# Reshaping a nanobody against a bacterial ferritin-like protein

A glutamine on one helix of the target, a bacterial ferritin-like domain-containing protein, lies where the binding loops of the starting nanobody (CDR1, CDR2 and CDR3) converge. Around it, nonpolar side chains mingle with glutamates and arginines.

Target sequence: MAATQELIDGLNEDLAAEYQAVIMYRTYASLVTGPYRPDLKAFFEGEIPDELSHAALLADKVVALGGIPTVRVPEVPVPQDNRGMLESALQAEVETIERYTRRIEQAEAAGEISIKIQLEDLIVDESNHRDDIRRMLKDWR

Starting nanobody: QLQLVESGGGLVQAGGSMRLSCAASRNVSRYNRGWHRQAPGKQRELVAKISIFGTDYADSVKGRFTISRDNTKNTVYLQMNSLKVEDTAVYYCAALDLIDDEYYWGQGTQVTVSS

Backbone model:
Amino acid sequence: MAATQELIDGLNEDLAAEYQAVIMYRTYASLVTGPYRPDLKAFFEGEIPDELSHAALLADKVVALGGIPTVRVPEVPVPQDNRGMLESALQAEVETIERYTRRIEQAEAAGEISIKIQLEDLIVDESNHRDDIRRMLKDWR
Amino acid sequence: QLQLVESGGGLVQAGGSMRLSCAASRNVSRYNRGWHRQAPGKQRELVAKISIFGTDYADSVKGRFTISRDNTKNTVYLQMNSLKVEDTAVYYCAALDLIDDEYYWGQGTQVTVSS
Repeated sequence: MAATQELIDGLNEDLAAEYQAVIMYRTYASLVTGPYRPDLKAFFEGEIPDELSHAALLADKVVALGGIPTVRVPEVPVPQDNRGMLESALQAEVETIERYTRRIEQAEAAGEISIKIQLEDLIVDESNHRDDIRRMLKDWR
Repeated sequence: QLQLVESGGGLVQAGGSMRLSCAASRNVSRYNRGWHRQAPGKQRELVAKISIFGTDYADSVKGRFTISRDNTKNTVYLQMNSLKVEDTAVYYCAALDLIDDEYYWGQGTQVTVSS
């Protein structure tokens, strides 16, 4: 069905973004500097397992629908300072929530209710992550 | 206060082209930038957005409109080609502060496409 192929394509877009997030957080964890480096390194490193778990879920669903999981990793931005890295991470989380929201509608249209529910769980995780980054940036000098 | 000033709107014949500009009063390179439009009697809708990760477009304008930015001038552009009567609307420049989840809007510029 056309709706199923649209869902496969969308899930692969989401999977590519999860791979991007893994590489982004690994890169940022190594690049952070200054007196807050131990905290920021731990923060970025701590997010990697969740992104890998999301990638595993997305890849498995693509296969279950008869697709081939993407191996594409979009370009990772490399900001000049710690604030820039947090802002890039915030942007990535906001865009992920937007993509998953669109994907939920595609999953419902394709009759894939289990995928819809799992995407809703992912939105909860990503929203908590976004909120944490927002709090870190709120009073950044 | 952040101020957004649109320019470039007006009357254009169907099939024609127009370029909108939106200058920000200070550095907004870290904000999401975009264009929205509101036709008479309709809800405001997203037309195009640009972030550090790329661009996104409404289905109705894909392939016809192109968003771009010049961060040295704090300006975002919307190149509109192959214009249709249905593109007639007030176009609003937007900047989204992701930290506060708050939109800033320009005053809007009228685009009228005549048949």

All structures and binding outcomes here are computed predictions, with no experimental measurement behind them. Residues are numbered sequentially along each chain, without an antibody numbering scheme. Each round changes the best nanobody so far, called the current lead, and is judged against it.

## Round 1: Y31D, N32D and L98I

The thing to know about Y31D, N32D and L98I is that together they weaken the predicted interaction with the target. In the starting binder, Asn32 of CDR1 hydrogen-bonds to that central target glutamine, Gln91, while Tyr31 makes no lasting contact. Leu98 of CDR3 rests against target Leu90, Gln91 and Val94.

The variant cannot be placed reliably, so the cause is uncertain, though new negative charges may suit this glutamate-rich surface poorly. The starting design remains the lead.

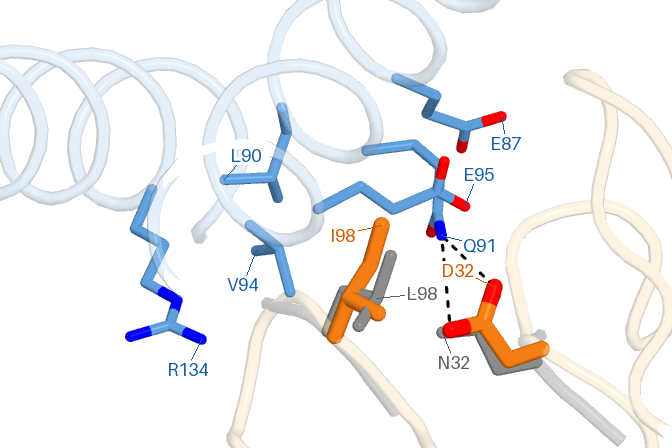
L98I and N32D near target Leu90, Gln91, Val94 and Glu95, with old side chains in gray, new ones in orange and target residues in blue. Throughout, dashed lines are the polar contacts of just the one model drawn; some don't hold up in repeat predictions, and the text doesn't count them.

## Round 2: K49I and F53P

Predicted affinity following K49I and F53P turns out far lower. In CDR2, Lys49 forms a salt bridge with target Glu98, and Phe53 covers a patch that includes target Met24, Pro77 and Ala92.

No dependable binding arrangement emerges for the variant. Losing either the charge or the aromatic ring could be responsible, and proline also restricts the backbone. Both changes are dropped.

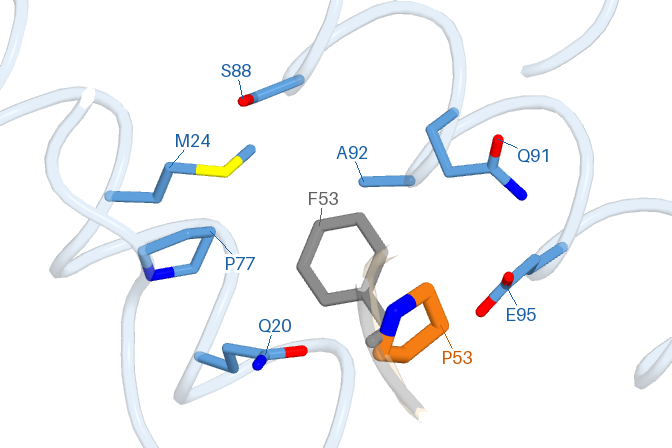
F53P, with the variant laid onto the earlier design's pose, near target Met24, Pro77, Gln91 and Ala92.

## Round 3: S51T, I52L and F53L

In silico, S51T, I52L and F53L should together raise affinity for the target. The contacts of CDR2 are redistributed. Where Ile52 touched target Pro77 and Ser88, Leu52 lies against Pro77, Gln91 and Ala92, and its backbone hydrogen-bonds to target Gln20 and Glu95.

Binder Leu53 leaves the phenylalanine's former patch for target Glu13, Ala17, Pro74 and Arg99. Binder Thr51 leans on target Glu95 without the serine's hydrogen bond. Elsewhere, binder Ser29 gains a hydrogen bond to target Glu87, while binder Asp56 comes near the like-charged target Glu13.

The loop's wider reach plausibly explains the gain, but no single change can take the credit. This variant becomes the current lead.

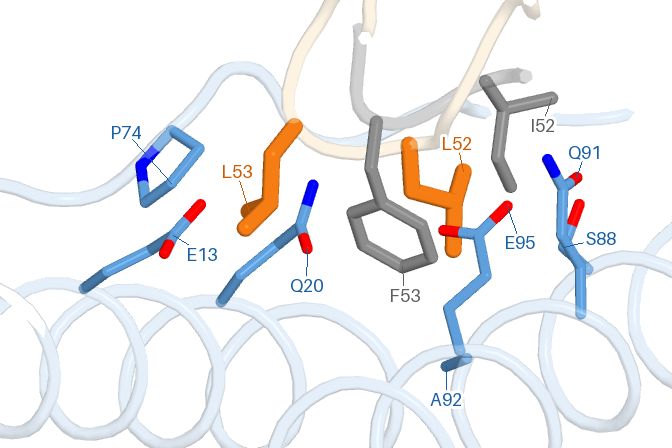
F53L and I52L, with the old binder laid onto the new pose, near target Glu13, Gln20, Pro74, Gln91 and Glu95.

## Round 4: L98T

As a result of L98T, some predicted affinity toward the target is lost. Binder Thr98 keeps the backbone hydrogen bond to target Arg134 and still meets Leu90, but gives up the leucine's packing with Gln91 and Val94. The hydrogen bond from binder Ser29 also disappears. Threonine is probably too short and polar to cover this stretch of helix, and Leu98 stays.

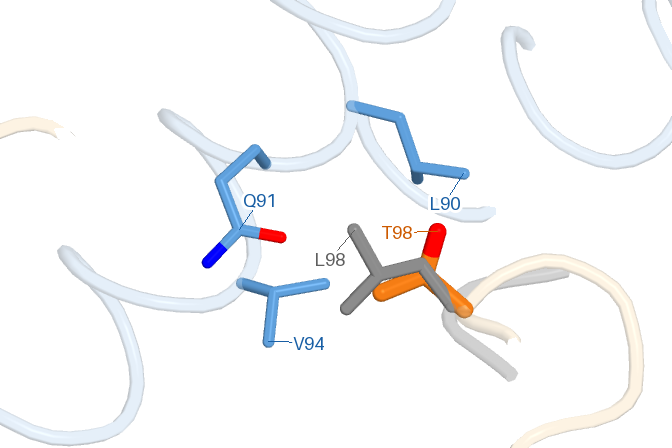
L98T beside target Leu90, Gln91 and Val94.

## Round 5: I99G

Under I99G, the interface is expected to become weaker. Ile99 of CDR3 sits against target Leu137 and makes a backbone hydrogen bond to Arg134, whereas glycine only grazes target Leu90 and Arg134.

The binder also shifts, and its Leu52 loses the backbone bond to target Gln20. Removing a side chain and loosening one loop can apparently unsettle another. The lead keeps Ile99.

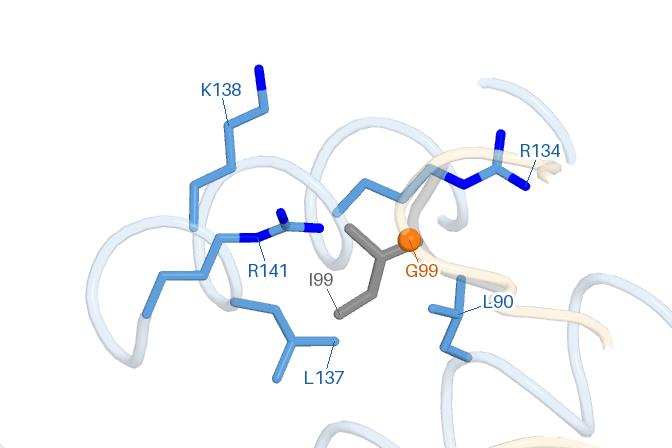
I99G among target Leu90, Arg134, Leu137 and Lys138.

## Round 6: K49H, D56F and I99D

The point to take from K49H, D56F and I99D is that they greatly weaken the modelled interaction. Histidine is shorter than lysine and mostly neutral, making it an unlikely substitute in the salt bridge to target Glu98. Aspartate puts a charge where binder Ile99 met the nonpolar target Leu137.

These costs may outweigh any relief from removing binder Asp56 near target Glu13, though there is no trustworthy model of the complex to check. The lead is unchanged.

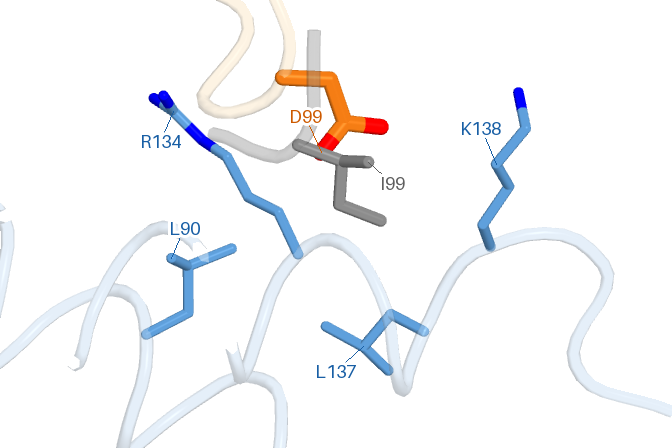
I99D near target Leu90, Arg134, Leu137 and Lys138.

## Round 7: N32Y, L52S and D101Q

Computed affinity after N32Y, L52S and D101Q comes out much lower. In the lead, Asn32 hydrogen-bonds to target Gln91 and Glu95, and the binder's Asp101 lightly brushes target Arg134.

The variant's position on the target is unresolved. Serine may be too small to replace binder Leu52 against target Pro77 and Ala92, and tyrosine may crowd the helix. None of these changes is kept.

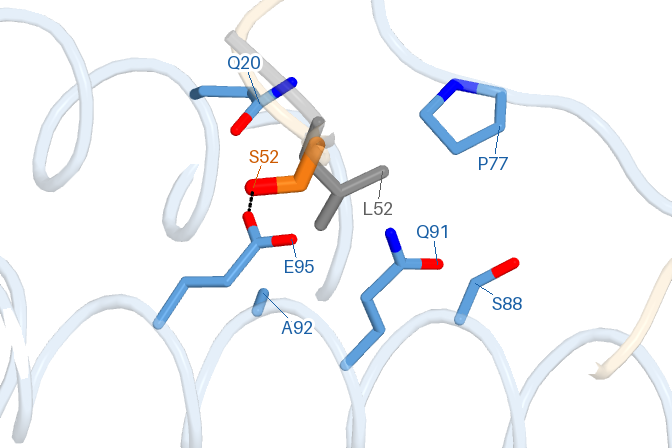
L52S near target Gln20, Pro77, Gln91 and Ala92.

## Round 8: K49R, T51H and L53I

By computation, K49R, T51H and L53I should lower affinity for the target. Binder Arg49 preserves the salt bridge to target Glu98, and binder Ile53 meets the same residues as the leucine did. Binder His51 only skims target Gln91 and Glu95, losing the threonine's closer fit against Glu95.

These modest differences do not clearly explain the result. The current lead stands.

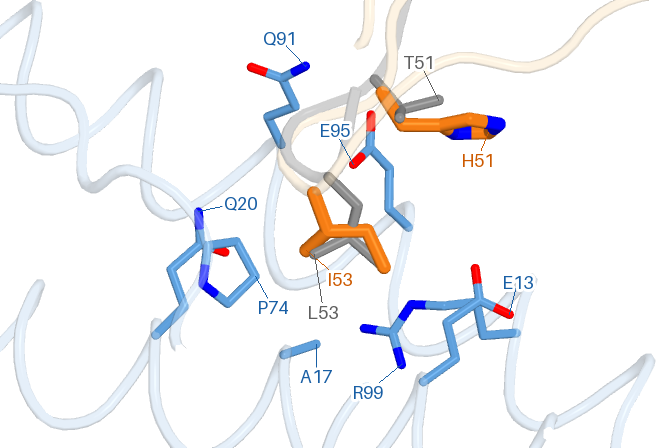
L53I and T51H with target Glu13, Ala17, Pro74, Glu95 and Arg99.

## Round 9: R30K, L52Q and L53N

With R30K, L52Q and L53N, the design loses predicted affinity. Binder Arg30 lay against target Glu87, which Lys30 hardly reaches. The nanobody shifts, and its Gln52 and Asn53 leave the leucines' patches to hydrogen-bond with the target's Glu87 backbone and Ser88, respectively.

The new polar contacts seem a poor exchange for the lost packing, and the variant is set aside.

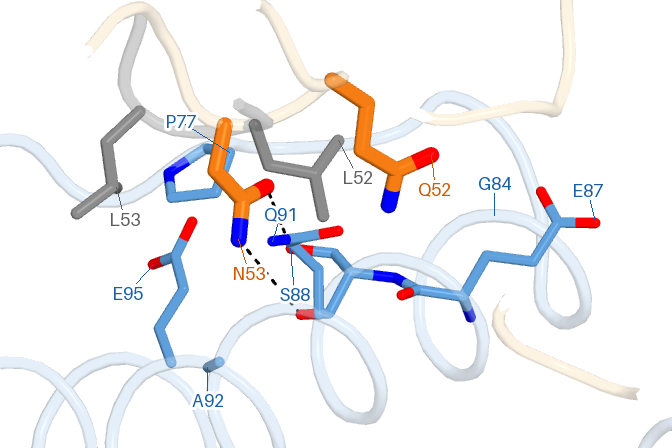
L52Q and L53N, with the old binder laid onto the new pose, near target Pro77, Glu87, Ser88 and Gln91.

## Round 10: S29N, L98Y and I99V

Under S29N, L98Y and I99V, the interface is predicted to stay about as strong as before. Binder Tyr98 reproduces the leucine's contacts, and binder Val99 lies against target Leu137 and Lys138, though without the backbone bond to Arg134. CDR1 loses its hydrogen bonds to target Glu87 and Gln91.

CDR3 appears to accept other side chains that cover the same surface, although opposing effects could be cancelling. The lead is retained.

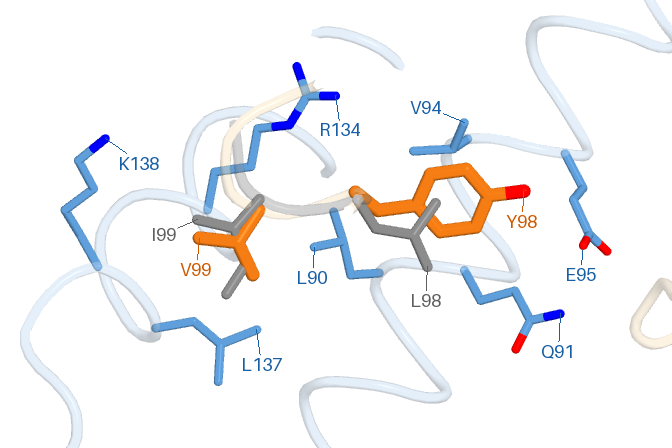
L98Y and I99V beside target Leu90, Val94, Leu137 and Lys138.

## Round 11: L98V and D101I

What matters about L98V and D101I is that they sharply weaken the predicted interaction. No convincing complex is obtained. Valine, like threonine, may fall short of target Gln91 and Val94, which binder Leu98 reaches. Isoleucine at binder position 101 also removes a negative charge beside target Arg134. Neither change goes forward.

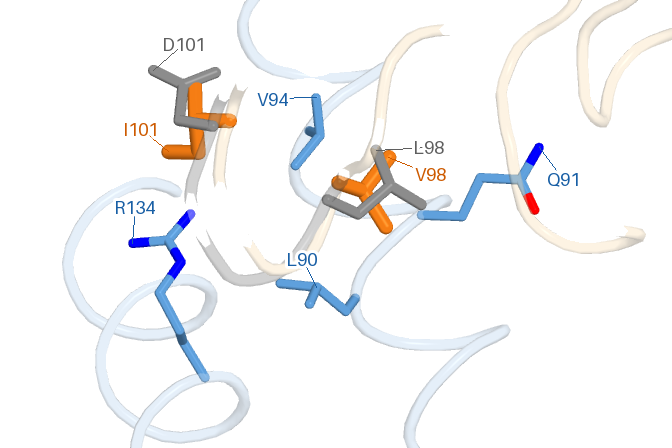
L98V and D101I near target Leu90, Gln91, Val94 and Arg134.

## Round 12: N32T and I50H

Modelled affinity following N32T and I50H turns out higher. Binder Thr32 gives up the asparagine's hydrogen bonds to target Gln91 and Glu95, keeping only a faint contact with Gln91. Binder His50, like the isoleucine before it, just brushes those same target residues, and binder Ser29 loses its bond to target Glu87.

The contacts do not account for the improvement. Both changes enter the current lead.

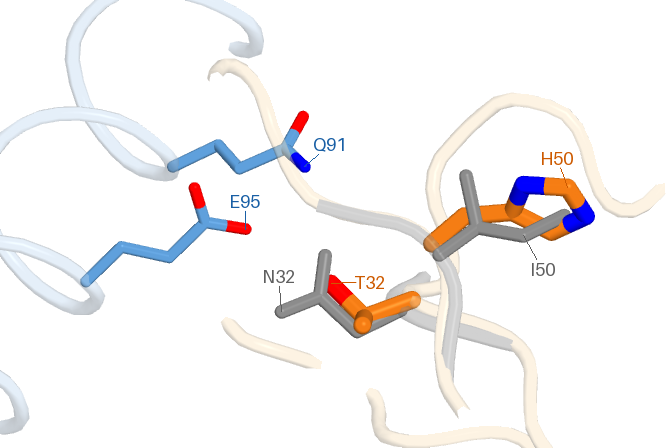
N32T and I50H beside target Gln91 and Glu95.

## Round 13: H50I and T51S

In silico, H50I and T51S should lower affinity considerably. Both restore starting residues. Binder Ile50 has no stable target contact, while Ser51 regains its hydrogen bond to target Glu95. However, binder Leu52 loses its backbone bond to target Gln20 and its packing with Gln91 and Ala92.

This suggests that one or both changed positions help seat the neighbouring leucine. The lead keeps His50 and Thr51.

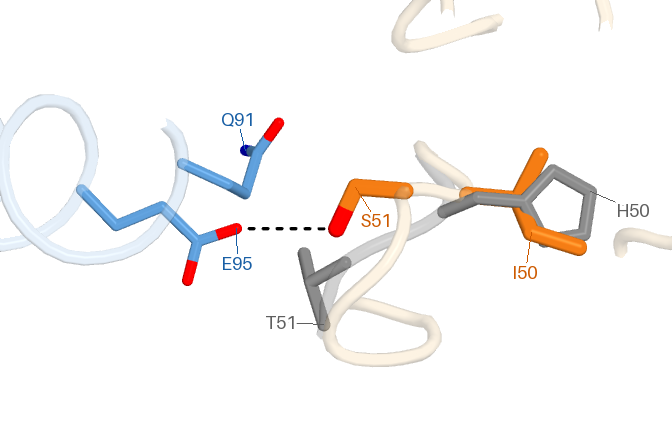
T51S and H50I, with the old binder laid onto the new pose, beside target Gln91 and Glu95.

## Round 14: T51N and L52Q

As a result of T51N and L52Q, much predicted affinity is lost. Binder Asn51 still rests on target Glu95. Binder Gln52 keeps the leucine's backbone bonds and adds hydrogen bonds to target Ser88, but no longer covers Pro77.

A polar side chain must shed water to enter an interface, and its new bonds may not repay that cost. This is one possible reading, since neither change is tested alone. Both are discarded.

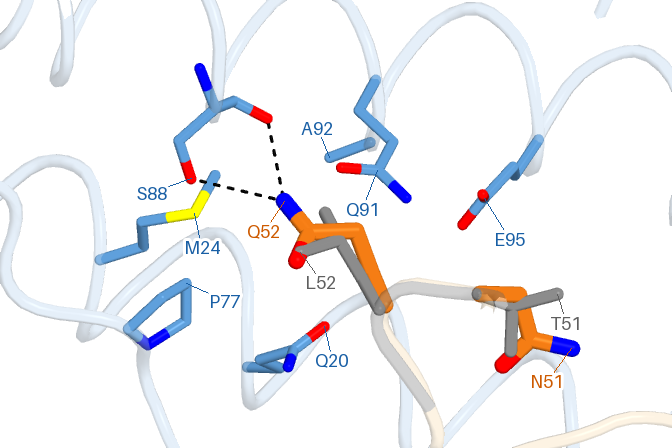
L52Q and T51N among target Gln20, Pro77, Ser88 and Glu95.

## Round 15: D56Q

Under D56Q, the modelled interface becomes neither appreciably stronger nor weaker. Asp56 of CDR2 sits near the like-charged target Glu13, whereas glutamine is neutral and makes only glancing contact with target Arg102. The repulsion probably costs little, perhaps because water screens it. Asp56 stays in the lead.

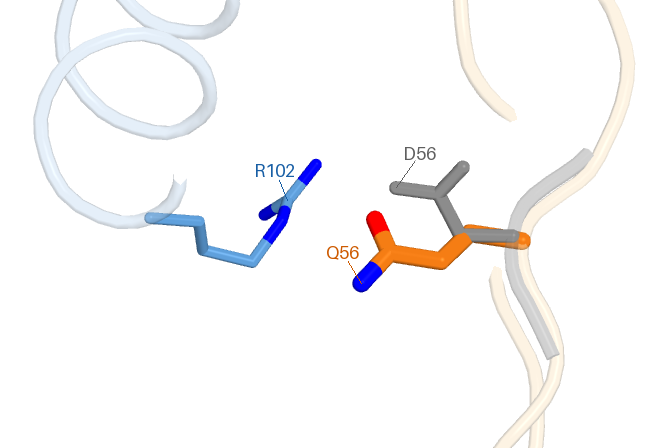
D56Q beside target Arg102.

## Round 16: R30G

The thing to know about R30G is that it strengthens the predicted interaction. Arg30 of CDR1 lay against target Glu87 but also brought a positive charge close to target Arg83. Glycine removes that charge and scarcely contacts Glu87. Meanwhile, binder Ser29 recovers its hydrogen bond to target Glu87, and binder Thr32 settles against target Gln91.

Relief of repulsion, extra backbone freedom or both may let CDR1 fit more closely. The change is carried forward.

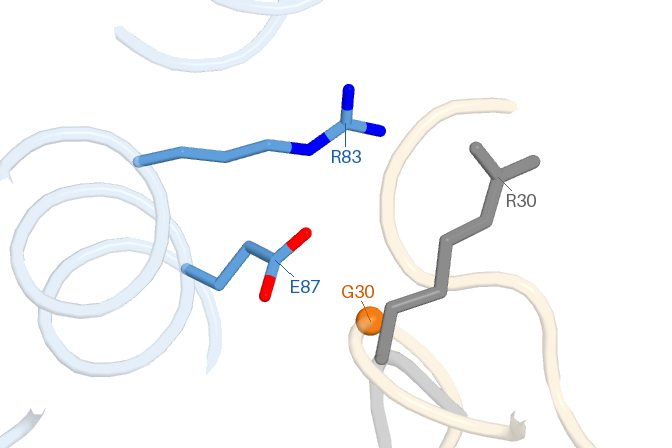
R30G near target Arg83 and Glu87.

## The resulting design

The best design overall is the lead from round 16, which carries R30G, N32T, I50H, S51T, I52L and F53L. It is predicted to bind far better than the starting nanobody, and its interface is modelled with confidence.

Final nanobody: QLQLVESGGGLVQAGGSMRLSCAASRNVSGYTRGWHRQAPGKQRELVAKHTLLGTDYADSVKGRFTISRDNTKNTVYLQMNSLKVEDTAVYYCAALDLIDDEYYWGQGTQVTVSS

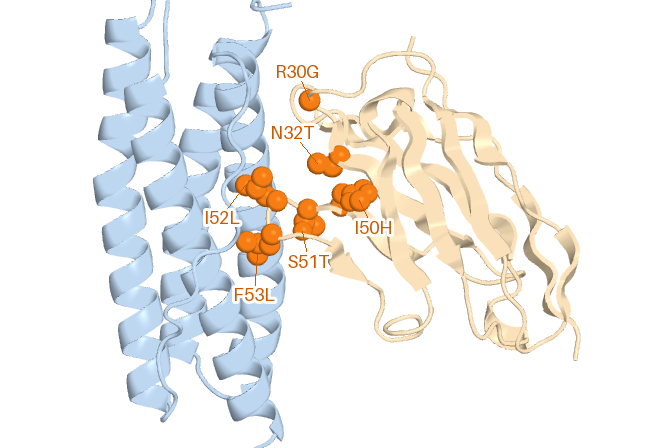
The whole final complex, with the target in pale blue, the binder in pale orange and side chains that differ from the start as orange spheres.

## What this target wants from a binder

The predictions favor nonpolar packing from CDR2 and CDR3. Binder Leu52 covers target Met24, Pro77, Gln91 and Ala92 while its backbone bonds to Gln20 and Glu95, and binder Leu53 extends to the patch around target Ala17 and Pro74. Binder position 98 seems to need the reach of leucine or tyrosine to span target Leu90, Gln91 and Val94. Position 99 suits a nonpolar side chain, such as isoleucine or valine, against target Leu137.

Complementary charges surround this packing. In the final model, binder Lys49 pairs with target Glu98, and binder Asp97, Asp100 and Asp101 pair with target Arg141, Lys138 and Arg134, respectively, although none of these bridges is tested alone. In supporting binder positions, the predictions prefer glycine to arginine at 30 and favor Thr32, His50 and Thr51 in combination.

They argue against shortening binder position 98 to threonine or stripping position 99 to glycine. They also disfavor every tested combination that puts a polar side chain at 52 or removes the positive charge at 49. Above all, they favor keeping the leucines seated over trading their packing for extra hydrogen bonds.